Researcher: The target is a nuclear transport factor 2 family protein from Vulcaniibacterium thermophilum: MEADAWSLEQALWTGGVETYERTLAPRALTVVPAERGLLDRAATMDAIRSAPRWSRVEMLERRDMRPRADIIVLAYRAEATREDGDAYRAWCSSVYVRERDGWRLALHQQTPLPKP

The starting design is a 63-residue minibinder: MKKKRPLSRSDKAALRDFAYIMGGAIRSDLRRGKISEEEARRRMEEAMRDREQLKEWFEEQPD

Structure prediction before any mutation:
Amino acid sequence: MEADAWSLEQALWTGGVETYERTLAPRALTVVPAERGLLDRAATMDAIRSAPRWSRVEMLERRDMRPRADIIVLAYRAEATREDGDAYRAWCSSVYVRERDGWRLALHQQTPLPKP
Amino acid sequence: MKKKRPLSRSDKAALRDFAYIMGGAIRSDLRRGKISEEEARRRMEEAMRDREQLKEWFEEQPD
Repeated sequence: MEADAWSLEQALWTGGVETYERTLAPRALTVVPAERGLLDRAATMDAIRSAPRWSRVEMLERRDMRPRADIIVLAYRAEATREDGDAYRAWCSSVYVRERDGWRLALHQQTPLPKP
Repeated sequence: MKKKRPLSRSDKAALRDFAYIMGGAIRSDLRRGKISEEEARRRMEEAMRDREQLKEWFEEQPD
């Protein structure tokens, strides 16, 4: 059974290296708010190996659109937490491309929000 | 005008993750031979400055 893009997006927030390996497209890009914040696939994988993952995420104000049958664009506000803390908040965008056996993440970007 | 707001636990966790993410990315470029050890050290210092700017952004609230 094929997972849809929203389910894959959810899994990436809480998943580790194995989740990213299954989900990232071959030339996936990650954009983070830093001077050198454009990461290729290998750098993204190494970054995930280094970082603890979130316990929970809510994806709010979701929008999606498919400019072509094999491309889906997601936009949403993330509120991610570890255990019992206040949420990390960010506007997020992701682009998934249709591969042979499912969707794969081609691009992900976060714009952090200050707490309200 | 407005005073800085305290960081939440999630904000602090995000800042630590940012450091881990950038550290991992820099070490990846070093391991793959794209940059020297000296350049990697410079980029680590740059990433620490980027993290401080992000911290200040979390502490500020737009009007």

Where do they meet?

Modeller: The binder's first helix runs from the target's R82 and Y88 to its helical residues A43, D46 and A47. The second helix meets the target loop carrying A34, E35 and R36, and the tail around P112. All structures and binding changes here come from computer prediction, with nothing measured.

Researcher: Take the substitutions M22I and S28A. The binder's M22 rests on target A34, while S28 lies against A43 and hydrogen-bonds to D46. What is the net effect on binding?

Modeller: A predicted net loss, with no reliable placement of the binder. Alanine cannot make serine's hydrogen bond, and branched isoleucine may fit poorly where methionine can bend. Either could be responsible.

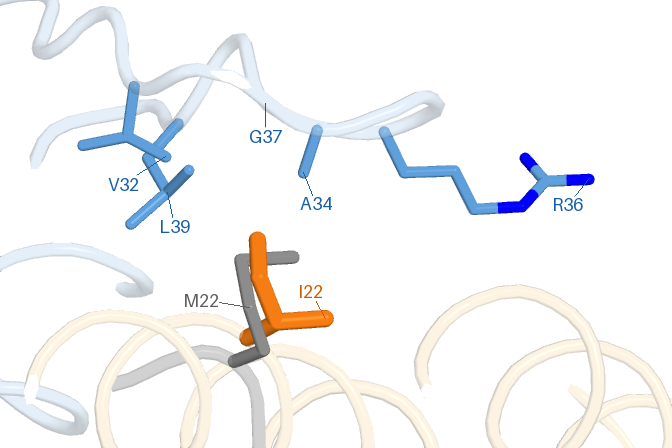
M22I near target V32, A34, R36 and L39, with the old side chain gray, the new one orange and target residues blue. Only one of the repeated predictions is pictured each time, with dashes for its possible hydrogen bonds; a bond that most other predictions lack is treated as absent in the text.

Researcher: The binder's E46 sits beside target E35 and forms a salt bridge with R36. Is E46R an upgrade over the starting design?

Modeller: No, it's a predicted downgrade, and the binder's position is uncertain. Arginine might complement E35, but it probably pays more for bringing another positive charge close to R36.

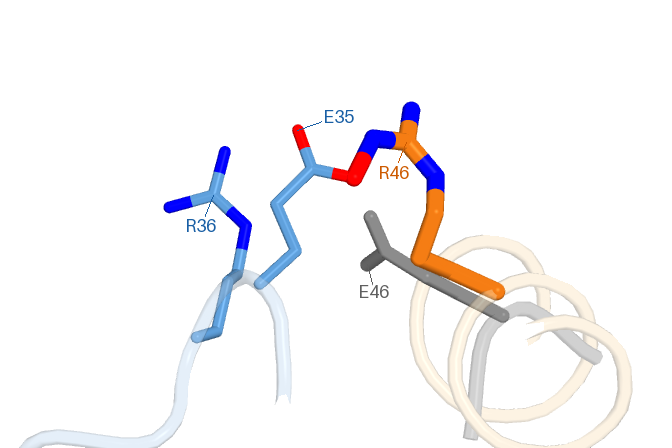
E46R beside target E35 and R36.

Researcher: What is your verdict on D11E, F18Y and A25L together? In the binder, D11 grazes target K115, F18 rests on A34, and A25 on L39.

Modeller: A hindrance in the prediction, with no dependable complex to inspect. All three side chains grow, so crowding is plausible, but their effects cannot be separated.

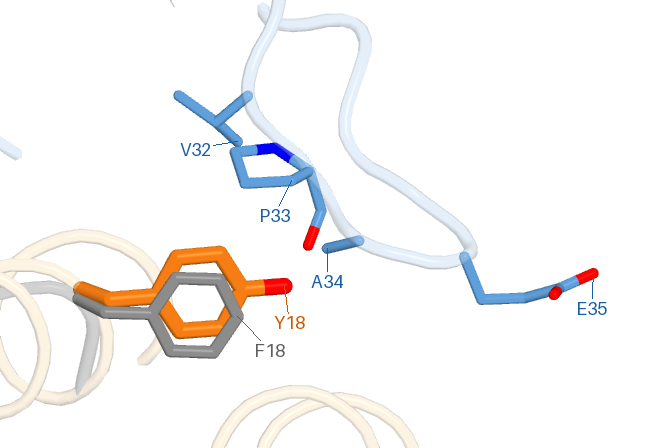
F18Y, overlaid on the earlier design's pose, near target V32, P33, A34 and E35.

Researcher: The binder's D17 forms a salt bridge with target R82. Is the D17Q variant better, worse or the same?

Modeller: Far better, as modelled, and it becomes the working design. Q17 hydrogen-bonds to R82 and also packs against W54. A longer, neutral side chain may suit this partly aromatic spot better than a short acid. Elsewhere, the binder's R5, S10 and D11 gain contacts with the target's tail, while S10 leaves D86 and Y20 leaves S50.

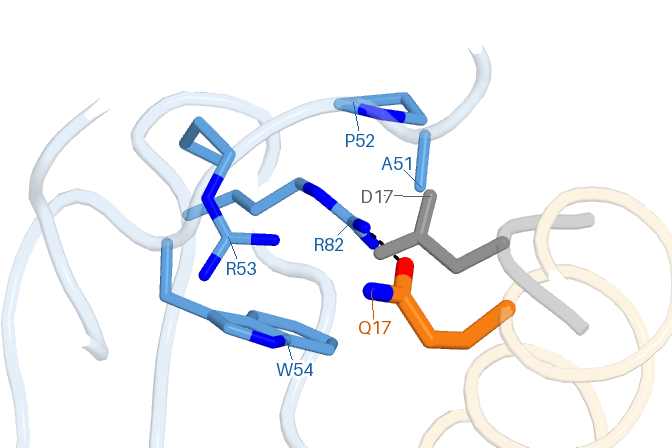
D17Q near target A51, P52, W54 and R82.

Researcher: The binder's R31 pairs with target D46, close to R49, and its E46 still lies against E35 and pairs with R36. Do R31K and E46H hurt or help?

Modeller: Neither, by the prediction, so the working design stays. K31 keeps the salt bridge. H46 touches E35 and loses the bridge to R36, but also sheds the like-charge pairing with E35. Those effects may cancel, and a mostly neutral histidine would avoid the repulsion arginine faces there.

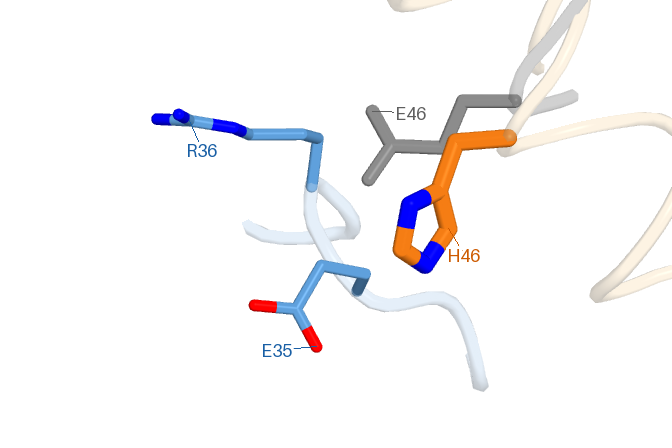
E46H beside target E35 and R36.

Researcher: Can a variant with S28A, R43I and Q61L out-bind the working design? The binder's S28 touches target A43 and bonds to D46, R43 lies against R36, and Q61 against P114.

Modeller: No, it is predicted to fall far short, with no trustworthy binding pose. Both variants containing S28A fare worse, which suggests the hydroxyl matters, although neither isolates it.

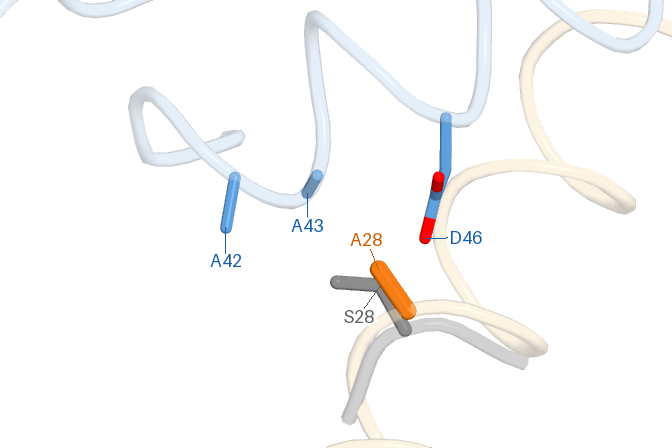
S28A near target A42, A43 and D46.

Researcher: In the working design, F18 contacts target V32, P33, Y88 and P112, and R43 presses against the like-charged R36. What is the net effect of F18H with R43E?

Modeller: A predicted net gain, and both substitutions carry forward. H18 touches fewer residues but hydrogen-bonds to the backbone of P33. E43 turns a likely repulsion into a salt bridge with R36. Both offer plausible polar complementarity, so neither gets sole credit.

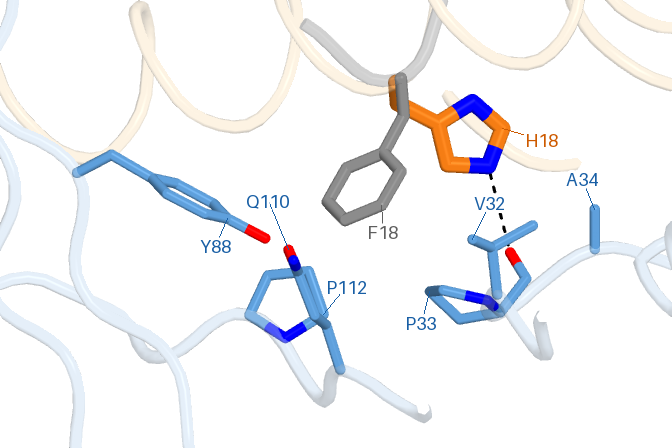
F18H near target V32, P33, Y88 and P112.

Researcher: The binder's R32 pairs with target D40 and rests on A42. Is R32I an upgrade?

Modeller: No, a computed downgrade. I32 makes no lasting contact, and the binder's S28 loses its packing on A43. This edge of the site seems to need arginine's reach and charge.

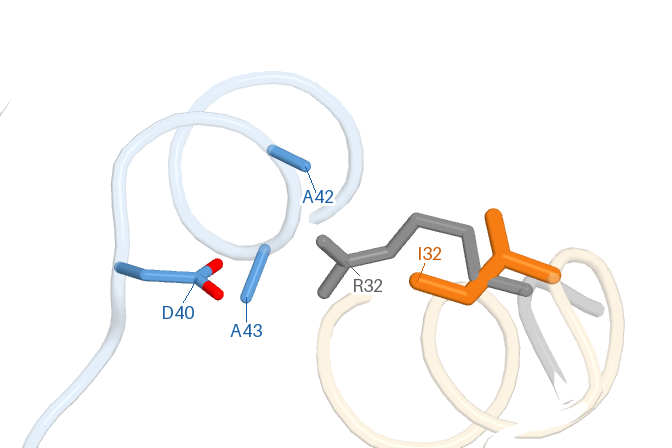
R32I near target D40, A42 and A43.

Researcher: How do you judge R9A, Q17R and E43Q? The binder's R9 only brushes target G85 and A87, Q17 engages W54 and R82, and E43 pairs with R36.

Modeller: A predicted hindrance. A9 just brushes A87. R17 exchanges its partners for Y88 and Q110, perhaps repelled by R82, while Q43 touches R36 without a salt bridge. The binder's E39 gains a bridge to R36, but apparently that does not compensate.

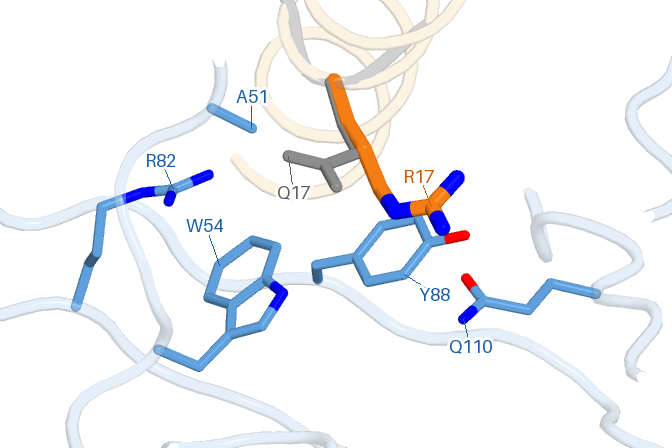
Q17R near target W54, R82, Y88 and Q110.

Researcher: The binder's D29 is in marginal contact with target A43. Does D29E make binding better, worse or the same?

Modeller: About the same in the model, and it is not kept. E29 retains the charge and finds no stable partner, so the extra length seems to add little.

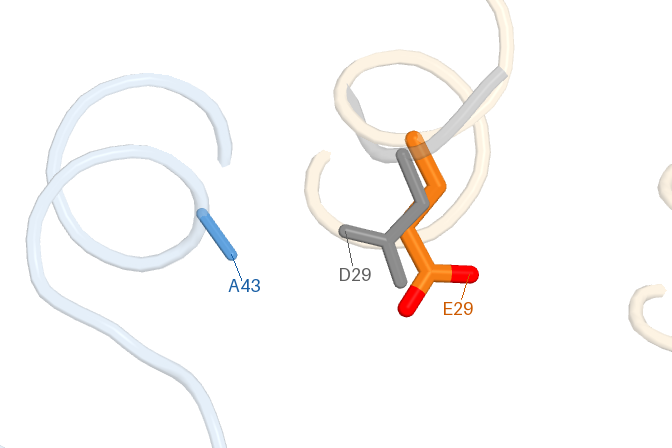
D29E near target A43.

Researcher: M44, in the binder's second helix, has no persistent contact with the target. Does M44F hurt or help?

Modeller: Neither, as computed, so the working design is unchanged. F44 also stays clear of the target, which probably explains why this exchange of hydrophobic side chains goes unnoticed.

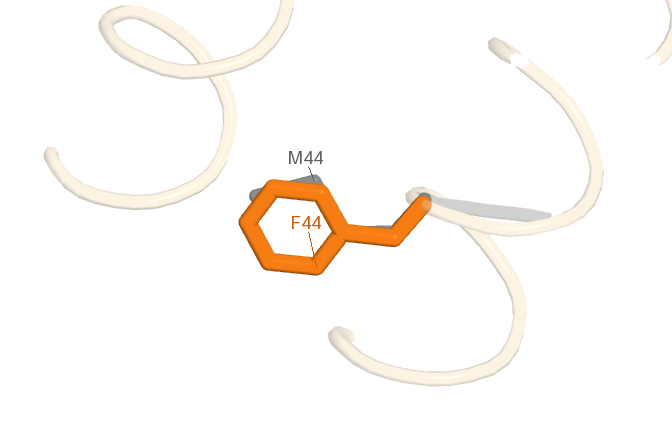
M44F, with no target residue close enough to be drawn.

Researcher: The binder's I21 packs against target A47, G24 skims D46, A47 and S50, and I26 has no regular partner. Can I21L, G24A and I26L together out-bind the working design?

Modeller: No, predicted binding falls far short, and the binder cannot be placed with confidence. The two chains approach closely at G24, so even a methyl group might intrude. The reshaped side chains at 21 and 26 could also contribute.

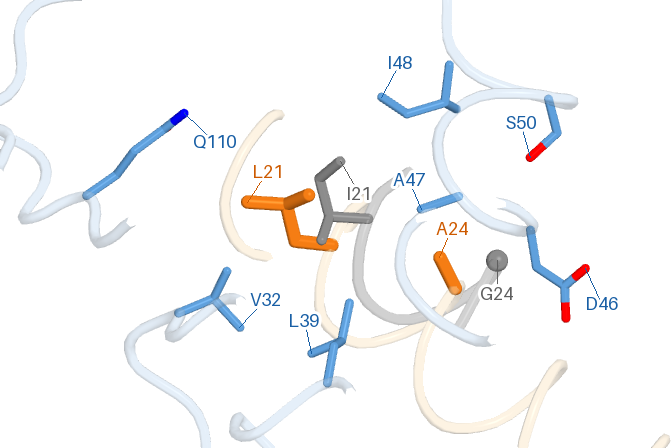
I21L and G24A near target L39, D46, A47 and S50.

Researcher: K3, in the binder's opening loop, holds no consistent target contact. What is the net effect of K3R?

Modeller: Essentially no predicted effect, and it is left out. R3 keeps the positive charge and likewise remains outside the interface.

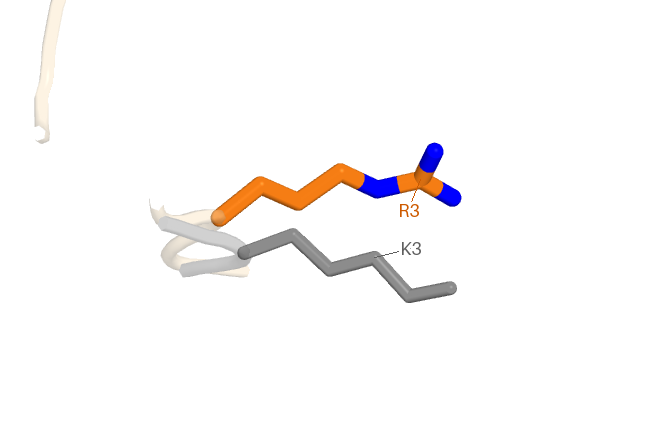
K3R, with no target residue near enough to show.

Researcher: Is the combination of A19G, D29E and M44F an upgrade? The binder's A19 and M44 lack steady target contacts, and D29 grazes A43.

Modeller: Yes, a predicted upgrade, and all three join the working design. None of the new residues holds a target contact, so their own contacts don't explain it. Farther away, the binder's R5 bonds to the backbone of K115, and R9 bonds to the backbone of D84 and pairs with D86, while S8 loses packing on K115. Since D29E and M44F each make little difference alone, A19G or the combination may shift how the helix sits.

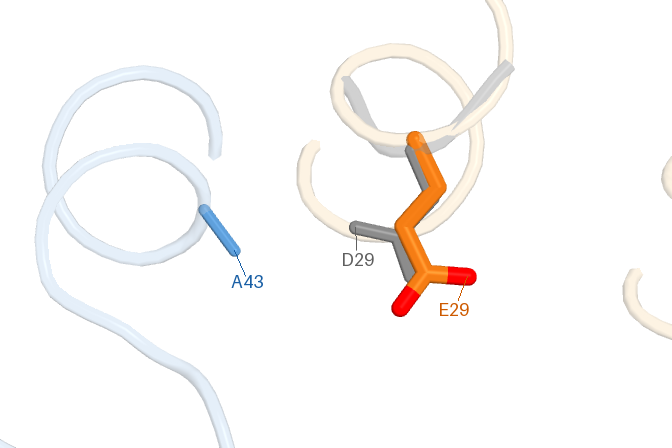
D29E, one of this variant's substitutions, near target A43.

Researcher: What is your verdict on A14L, R31Q and E43L? The binder's A14 sits against target Y88, while R31 and E43 pair with D46 and R36, respectively.

Modeller: A large predicted hindrance, leaving the pose unresolved. Two charge pairs become impossible, and leucine may be too bulky against Y88. How much each costs is unclear.

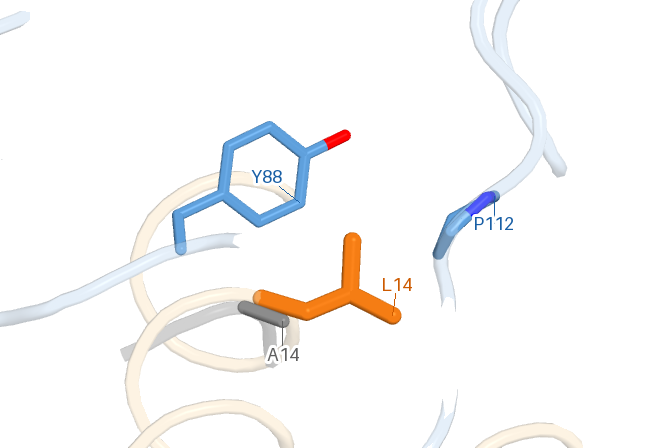
A14L near target Y88 and P112.

Researcher: The binder's Q17 engages target W54 and R82, H18 bonds to the backbone of P33, and E43 pairs with R36. Is a variant with Q17L, H18S and E43Q better, worse or the same?

Modeller: Far worse by prediction, with no convincing arrangement of the complex. Leucine's side chain cannot hydrogen-bond, serine may be too short to reach P33, and glutamine lacks the charge for R36. Several polar anchors are probably weakened at once.

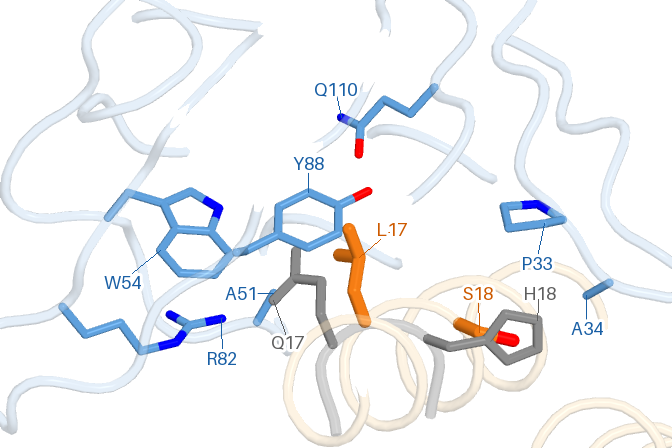
Q17L and H18S near target P33, W54, R82 and Y88.

Researcher: With the binder's Q17 still against target W54 and R82, and E43 paired with R36, do Q17N and E43W hurt or help?

Modeller: They hurt predicted binding greatly. N17 keeps both contacts, while W43 touches R36 without a salt bridge. The binder's R5 and S10 lose K115, though S8 gains it, R9 loses its bridge to D86, and E29 nears the like-charged D40. The missing charge at 43 may matter, or the shorter amide may pull the helix out of place.

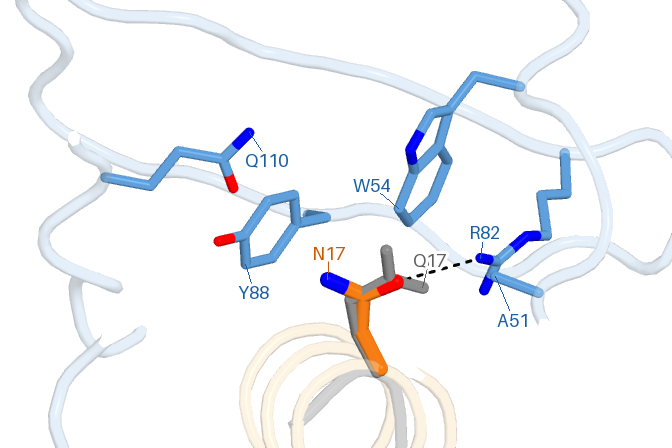
Q17N near target A51, W54, R82 and Y88.

Researcher: Which design is best overall?

Modeller: The one carrying D17Q, F18H, A19G, D29E, R43E and M44F. It is predicted to bind far better than the start, with a confidently modelled interface: MKKKRPLSRSDKAALRQHGYIMGGAIRSELRRGKISEEEARREFEEAMRDREQLKEWFEEQPD

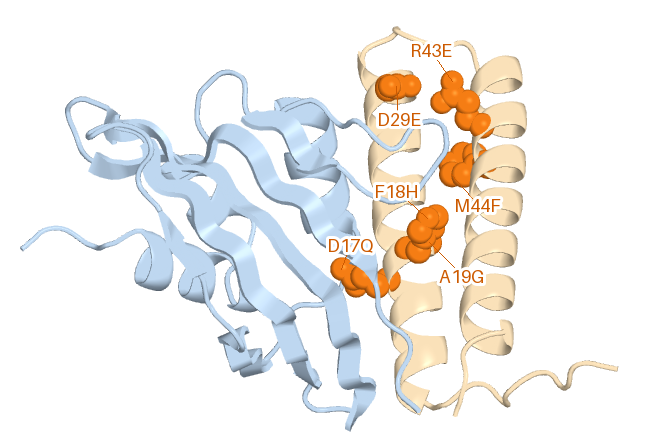
The whole final complex, with the target pale blue, the binder pale orange and side chains that differ from the start as orange spheres.

Researcher: What does this target want from a binder?

Modeller: The predictions favor glutamine at binder position 17, against target W54 and R82, and a long positive side chain at 32 for D40. Single substitutions support both. Evidence from combinations favors histidine at 18 for the P33 backbone, glutamate at 43 for R36, and serine at 28 with arginine or lysine at 31 for D46.

In the modelled complex, the binder's Y20, I21, M22, L54, W57 and F58 supply hydrophobic packing against a surface rich in alanine and proline, while R5 and R9 hold the target's K115 backbone and D86.

The predictions argue against arginine at binder position 46 and against removing the charges that pair with the target. More tentatively, they discourage extra bulk at 14, 24 and 25, where the small residues already lie close to its surface.